The target is the pollen Ole e 1 allergen and extensin family protein from Oleeae, or possibly one domain of it.

Target sequence: MATSIADAQILGLNVTLNLNGTVNCTLNSTIGGPPFPNATVQLQCPPGINITTAITNSLGQFNLNVSVPRILPSLLNCSLVVLTPLANCNASLPPVGRLVSGPLAVVRVDIINNTITIFLRLLGLFFNAEIGSG

Starting nanobody, numbered sequentially along the chain: EVQLVESGGGLVQPGGSLRLSCAASGRTDGILVNGWFRQAPGQEREFVALISWDGRSIDYSDSAKGRFTISRDNAKNTVYLQMNSLKPEDTGVYFCAALFLRPSLNEYWGQGTQVTVSS

In silico complex, binder last:
Amino acid sequence: MATSIADAQILGLNVTLNLNGTVNCTLNSTIGGPPFPNATVQLQCPPGINITTAITNSLGQFNLNVSVPRILPSLLNCSLVVLTPLANCNASLPPVGRLVSGPLAVVRVDIINNTITIFLRLLGLFFNAEIGSG
Amino acid sequence: EVQLVESGGGLVQPGGSLRLSCAASGRTDGILVNGWFRQAPGQEREFVALISWDGRSIDYSDSAKGRFTISRDNAKNTVYLQMNSLKPEDTGVYFCAALFLRPSLNEYWGQGTQVTVSS
């Protein structure tokens, strides 16, 4: 049996990432907008490599929780991509292209029962016409 | 580029106390967690205490609870382990460690300091 990525424990401890966020139906999250419900969001680390997905609720909220054995040490080179096109929440918005985040920020670290949890925050989502198709 | 240097180990009688220090130098602004681990001869390295970068989250192994205290002095980039009520079972090499975030998640270890509890 080949040595697995599970051998990538850090300090011999369990390390988990947590990302909570909200997706708005807008080209630029800094200008606000109504929620984007039922959108599929994808964490990529590095960009282009799918780690996990979640679906936004009626308020546009999502939570991602990932164990480090599934994530390579390049966690700061992560981005969030909204796979669902903006046209799904507002027909006047582009039917192709995707919202994409910049770098994620660390807001808190909890240490409980031999487990380190790193809490990340989404700083903003911006439309990129060159990524994907709806 | 983070270096961790432990000090404060030595020989002490059962029931005694020691204070270990771990001075960090280099690029210390990316440290998320500091910790103390120990290793006795013929044993695996084991967790002793962990502290978050802001001091707000702390955890101890069962063997350390009630006897050992981890703390930080951010002005000196130094982490401490106050060890009280020492027992022969506490004998070993104590390593300081850090979980570093930037540019990627990585771990750093000091060279270790010997603690011997013997009558």

Every structure here is predicted, and every verdict on binding is computed from those structures rather than measured.

Problem: Binder Glu107, in CDR3, rests against target Leu11 and hydrogen-bonds to its backbone. What does p.Glu107Asp do?

Solution: The substitution is predicted to strengthen binding. Asp107 keeps both interactions and also touches target Ile10, so the shorter acid may fit more snugly in this setting. This design becomes the parent sequence.

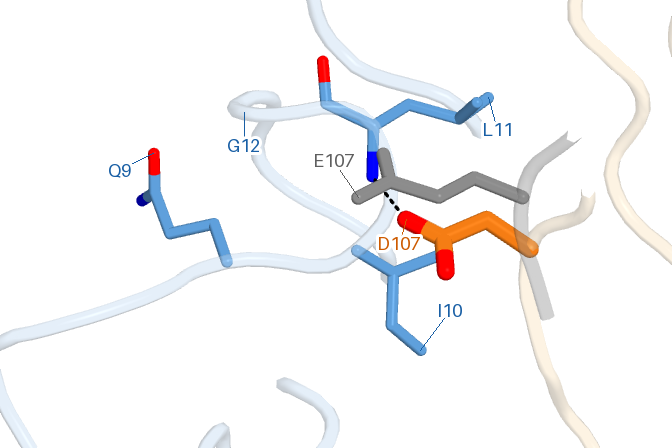
Here p.Glu107Asp is shown near target Ile10 and Leu11, with the old side chain gray, the new one orange and target residues blue. Each close-up shows one of several predicted models, with close polar atoms joined by dashes; only those that persist from model to model count as bonds in the text.

Problem: In CDR1, binder Leu32 lies against target Ile118. How does p.Leu32Lys fare?

Solution: Predicted binding is weaker. Lys32 leaves Ile118 and only grazes target Val109, probably because a charged tip suits these nonpolar side chains poorly. Leucine stays.

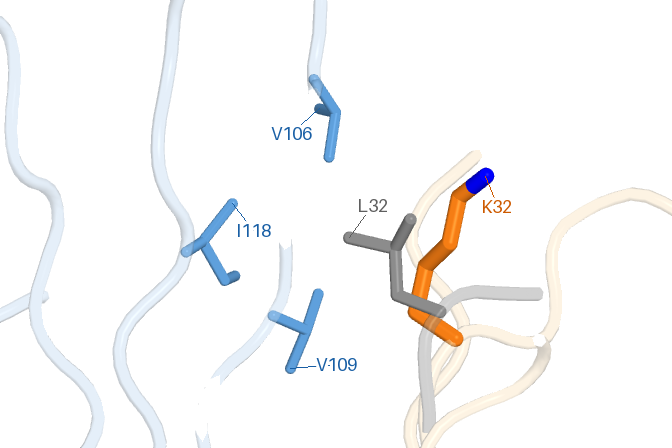
The p.Leu32Lys site, with target Val106, Val109 and Ile118.

Problem: Binder Trp53, in CDR2, just brushes target Val109. What happens with p.Trp53Ala?

Solution: Predicted binding is essentially unchanged, and the parent sequence stands. Ala53 has no consistent partner, and binder Ser57 loses its packing against target Ile111. The large ring apparently contributes little.

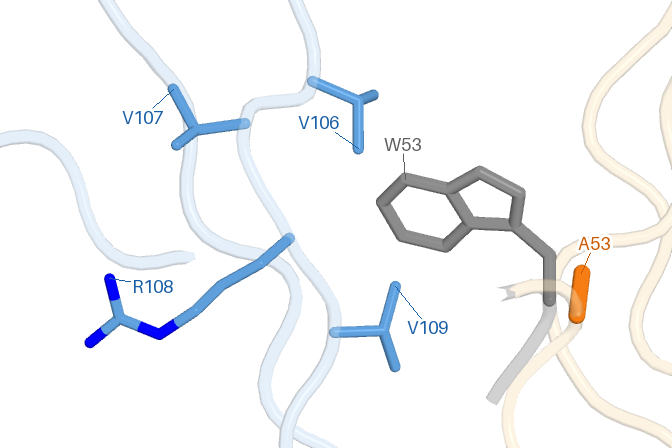
A view of p.Trp53Ala beside target Val106 through Val109.

Problem: Next door, binder Ser52 makes glancing contact with target Val109 and Ile111. What is the effect of p.Ser52Val?

Solution: This is predicted to weaken binding, so serine remains. Val52 packs against both target residues, but binder Val33 and Ser57 lose their packing on Ile111. The branched side chain may gain its contacts by crowding out its neighbors.

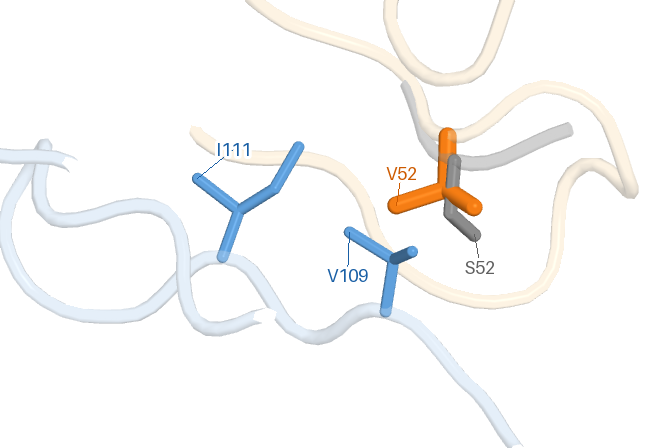
Target Val109 and Ile111 around p.Ser52Val.

Problem: Binder Leu101, in CDR3, sits against target Val106. What comes of p.Leu101Tyr?

Solution: Predicted binding holds level. Tyr101 meets the same valine, so the aromatic ring seems to add nothing that leucine lacks. The substitution is not kept.

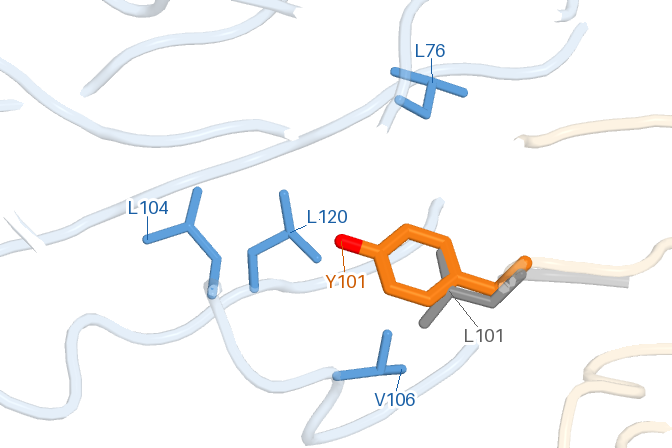
The p.Leu101Tyr site, with target Leu76, Leu104, Val106 and Leu120.

Problem: With binder Leu101 still against target Val106, what does p.Leu101Asp do?

Solution: Predicted binding is stronger. Asp101 trades Val106 for target Ser74 and Leu75, where a loop runs into a helix. It packs against both, hydrogen-bonds to Ser74 through backbone and side chain, and bonds to the backbone of Leu75. Binder Leu105 also gains a backbone-to-backbone hydrogen bond with target Leu72.

Backbone NH groups at the start of a helix often lack partners, and a short carboxylate suits them well. That probably outweighs the packing lost by binder Ser57, Leu99 and Leu105 against target Ile111, Ile116 and Ile10, respectively. The parent sequence now carries p.Leu101Asp + p.Glu107Asp.

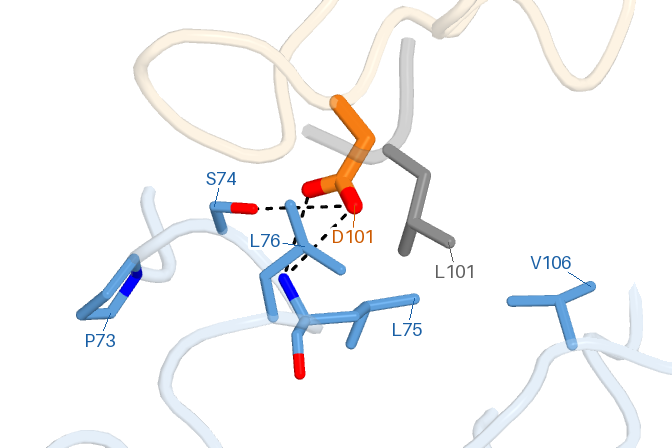
A view of p.Leu101Asp with target Pro73 through Leu76 and Val106.

Problem: Binder Asp107 now forms a salt bridge with target Arg70, alongside its contacts with target Ile10 and Leu11. What does the reversal, p.Asp107Glu, do?

Solution: It leaves predicted binding about the same. Glu107 makes all the same interactions, while binder Leu32, Leu99 and Arg102 pick up packing elsewhere. With Asp101 in the binder, either acid seems to serve, so the earlier advantage may depend on context. Asp107 stays.

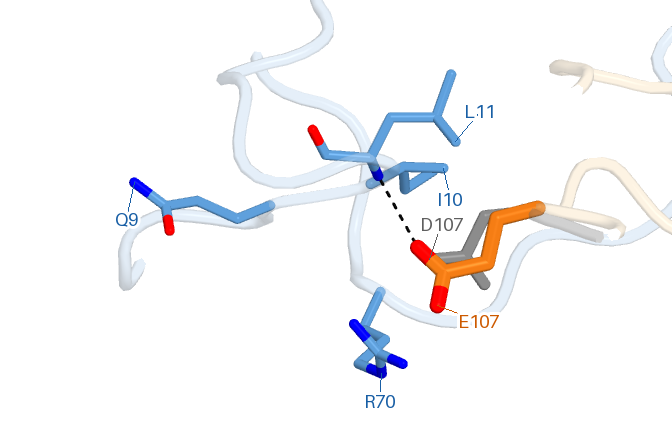
Target Ile10, Leu11 and Arg70 around p.Asp107Glu.

Problem: Binder Ser104, in CDR3, leans on target Pro73. How does p.Ser104Glu fare?

Solution: No clear change in binding is predicted. Glu104 also leans on Pro73, and its charge finds no partner, which may explain the indifference. Serine is retained.

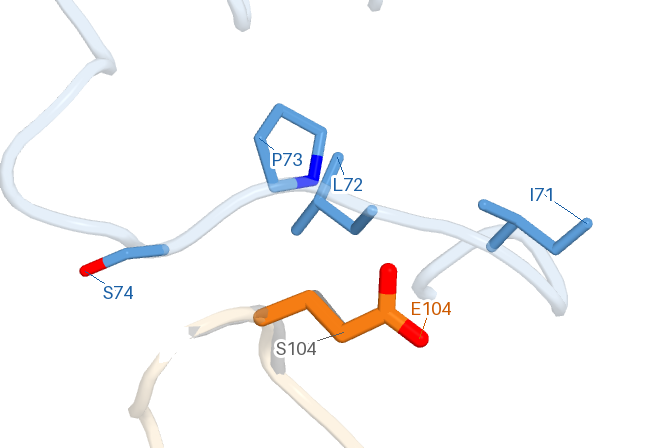
The p.Ser104Glu site, beside target Ile71 through Ser74.

Problem: At the base of CDR3, binder Ala97 scarcely reaches target Leu11. What follows from p.Ala97Ile?

Solution: Predicted binding is comparable, and the parent sequence stands. Ile97 packs against Leu11, and binder Leu32, Leu99 and Arg102 gain contacts. However, binder Leu50 loses target Leu13 and binder Leu105 loses its packing on target Leu72, so gains and losses may cancel.

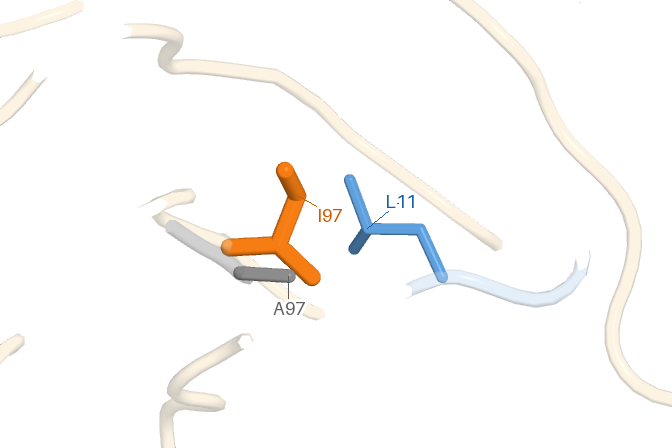
A view of p.Ala97Ile next to target Leu11.

Problem: Binder Leu32 still contacts target Ile118. What does p.Leu32Lys do in the current parent sequence?

Solution: It is predicted to weaken binding sharply. Lys32 moves to target Val106, and although binder Trp53 and Ser57 gain contacts, binder Asp101, Ser104 and Leu105 all lose packing along target Leu72 to Ser74. Losing the nonpolar contact with Ile118 may unsettle CDR3 as well. Leucine stays.

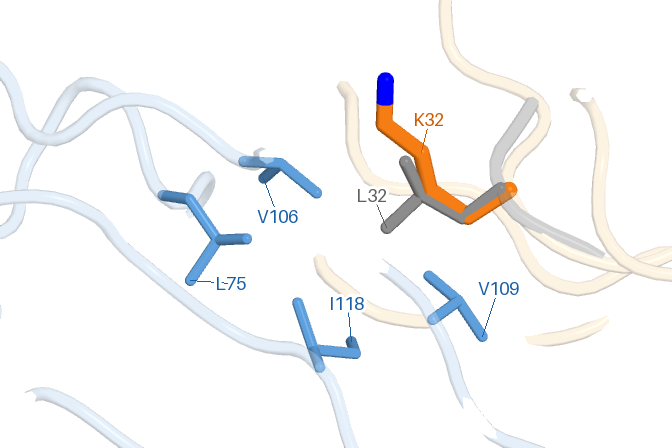
Target Leu75, Val106, Val109 and Ile118 around p.Leu32Lys.

Problem: Binder Trp53 now packs against target Val109. What happens with p.Trp53Ile?

Solution: Predicted binding hardly moves. Ile53 makes no lasting contact, and binder Ser52 also lets go of Val109. As with alanine, this suggests a dispensable contact, and the parent sequence is unchanged.

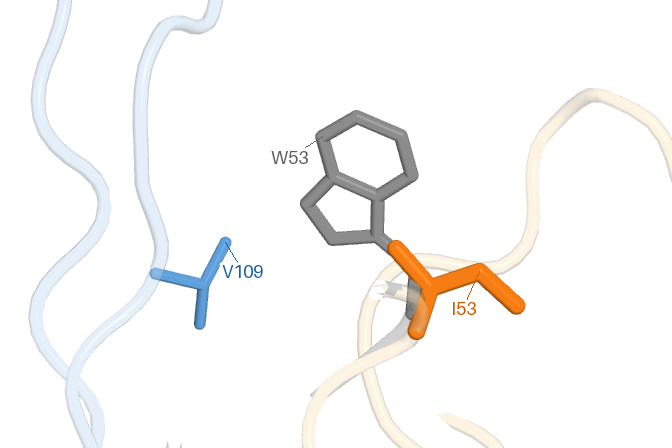
The p.Trp53Ile site, with target Val109.

Problem: Binder Val33, in CDR1, nestles against target Ile111 and Ile116. What is the effect of p.Val33Pro?

Solution: Predicted binding is far weaker, and the design is dropped. The complex cannot be modelled with confidence, so no new contacts can be read from it. Proline lacks a backbone NH and restricts the chain, which could distort this part of the nanobody.

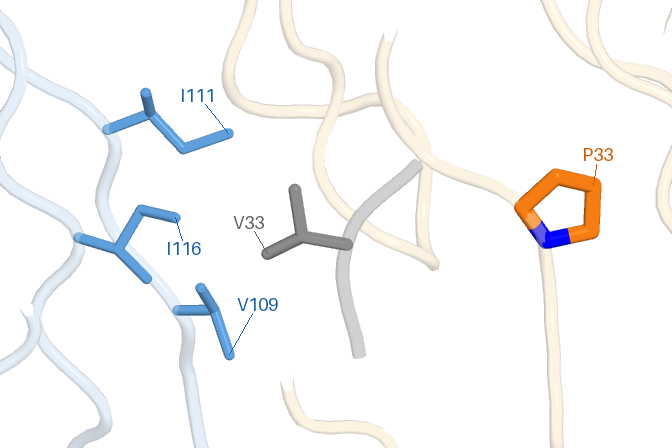
The p.Val33Pro variant laid onto the earlier design's pose, with target Val109, Ile111 and Ile116.

Problem: Binder Ser52 rests on target Val109 in the current parent sequence. What comes of p.Ser52Asn?

Solution: Binding is predicted to stay much the same, so serine remains. Asn52 keeps that contact and adds a hydrogen bond to the Val109 backbone, while binder Trp53 and Leu99 gain packing. A polar side chain seems better tolerated than valine, though the contacts do not explain why these additions bring no gain.

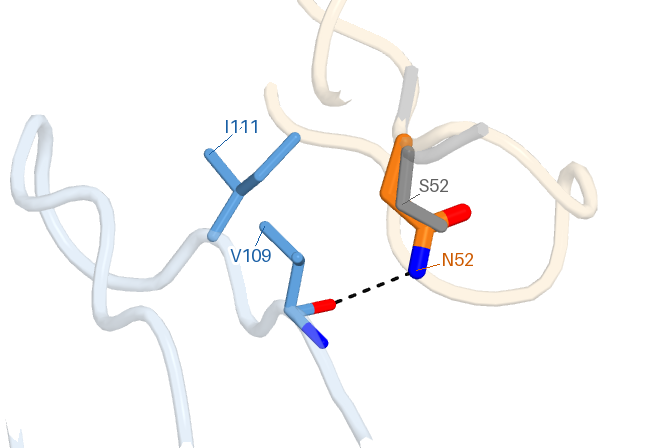
A view of p.Ser52Asn beside target Val109 and Ile111.

Problem: Binder Asp101 packs against and hydrogen-bonds with target Ser74 and Leu75. How does p.Asp101Thr fare?

Solution: The substitution is predicted to weaken binding. Thr101 keeps only the backbone hydrogen bond to Ser74. Elsewhere, binder Leu99 and Arg102 gain packing, but binder Asn106 loses its hydrogen bond to target Arg70 and binder Trp53 leaves target Val109. A single hydroxyl apparently cannot replace the carboxylate, so aspartate stays.

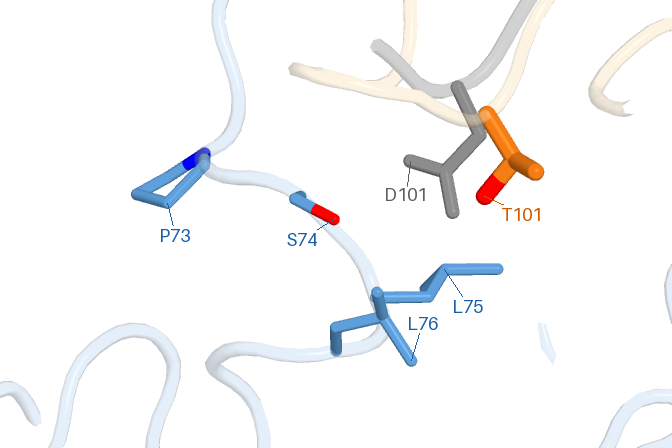
Target Pro73 through Leu76 around p.Asp101Thr.

Problem: Binder Leu50, in CDR2, lies against target Leu13 and Ile111. What does p.Leu50Glu do?

Solution: Predicted binding is much weaker. Glu50 touches Leu13 but not Ile111. Binder Val33 gains target Leu11, while binder Asn106 loses its bond to target Arg70. Placing an unpaired charge in this hydrophobic patch is probably costly, and leucine is retained.

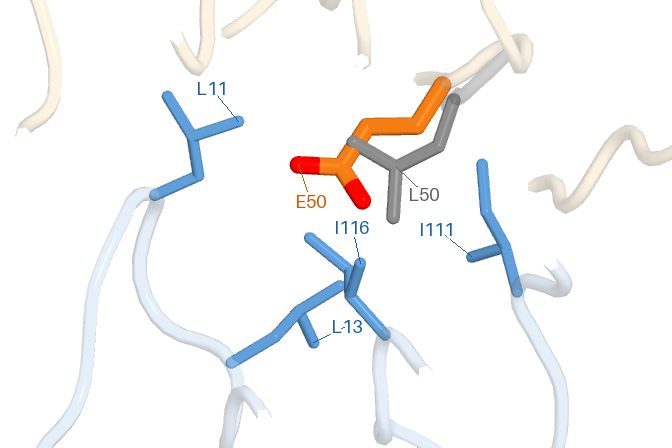
The p.Leu50Glu site, with target Leu11, Leu13, Ile111 and Ile116.

Problem: Binder Ser104 contacts target Pro73. What follows from p.Ser104Arg?

Solution: Predicted binding is about level, leaving the parent sequence in place. Arg104 keeps the proline contact, though binder Leu105 loses its packing on target Leu72. Since either charge is tolerated, this side chain probably points largely toward solvent.

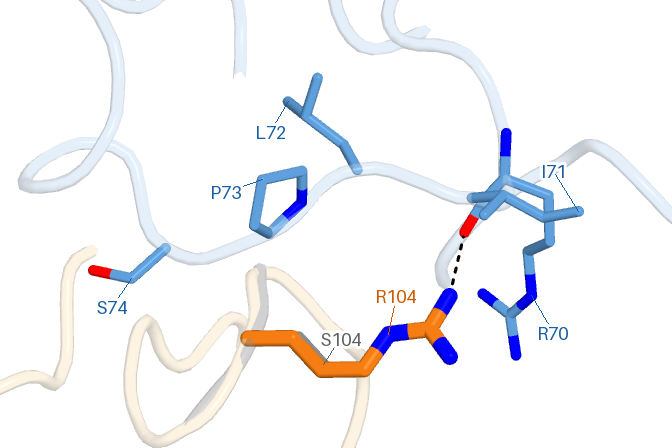
A view of p.Ser104Arg along target Arg70 through Ser74.

Problem: Binder Asp101 holds its hydrogen bonds to target Ser74 and Leu75. What happens with p.Asp101Arg?

Solution: Weaker binding is predicted. Arg101 gives up those bonds and only skims target Val106. Binder Leu99 and Leu105 regain some packing, but binder Ser104 leaves target Pro73, and Leu105 loses its backbone bond to target Leu72. A long, positive hydrogen-bond donor is likely a poor match for the start of a helix. Aspartate stays.

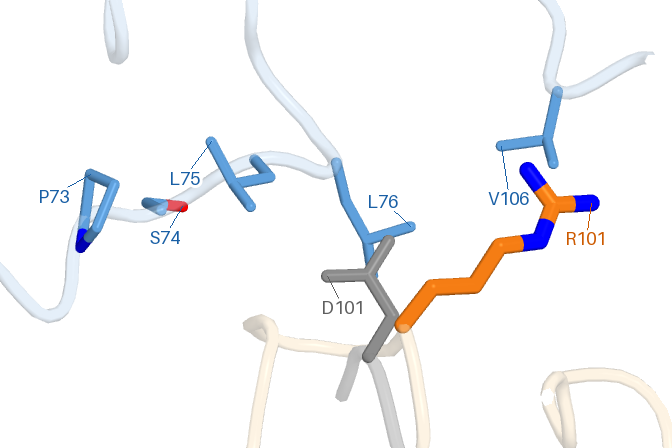
Target Pro73 through Leu76 and Val106 around p.Asp101Arg.

The best design overall is p.Leu101Asp + p.Glu107Asp. Its predicted binding is stronger than that of the starting nanobody, and its modelled interface is moderately confident.

Final sequence: EVQLVESGGGLVQPGGSLRLSCAASGRTDGILVNGWFRQAPGQEREFVALISWDGRSIDYSDSAKGRFTISRDNAKNTVYLQMNSLKPEDTGVYFCAALFDRPSLNDYWGQGTQVTVSS

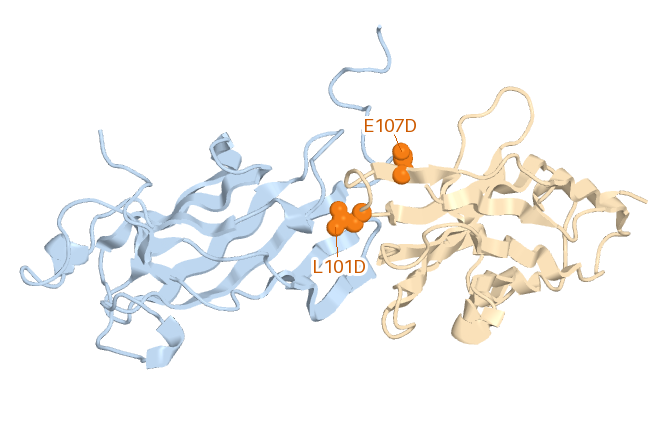
The whole final complex, with the target pale blue, the binder pale orange and the side chains from p.Leu101Asp + p.Glu107Asp as orange spheres.

For this target, the predictions favor a hydrophobic core with well-placed acids beside it. Binder Leu32, Val33 and Leu50 supply nonpolar side chains for target Leu13, Ile111, Ile116 and Ile118. Binder Phe37 and Trp109 cover target Leu11, and binder Leu105 lies against target Val68, Leu72, Leu75 and Ile118, though these three binder positions were not varied.

Binder position 101 favors aspartate, which hydrogen-bonds with target Ser74 and Leu75. With that in place, either aspartate or glutamate at 107 can engage target Arg70 and the Leu11 backbone. Binder position 52 does best with serine or asparagine, while 53, 97 and 104 tolerate the substitutions tried without gaining from them.

The predictions argue against lysine at binder position 32, proline at 33, glutamate at 50, valine at 52 and any of the tested alternatives to aspartate at 101. They also suggest judging a new contact together with whatever its neighbors give up.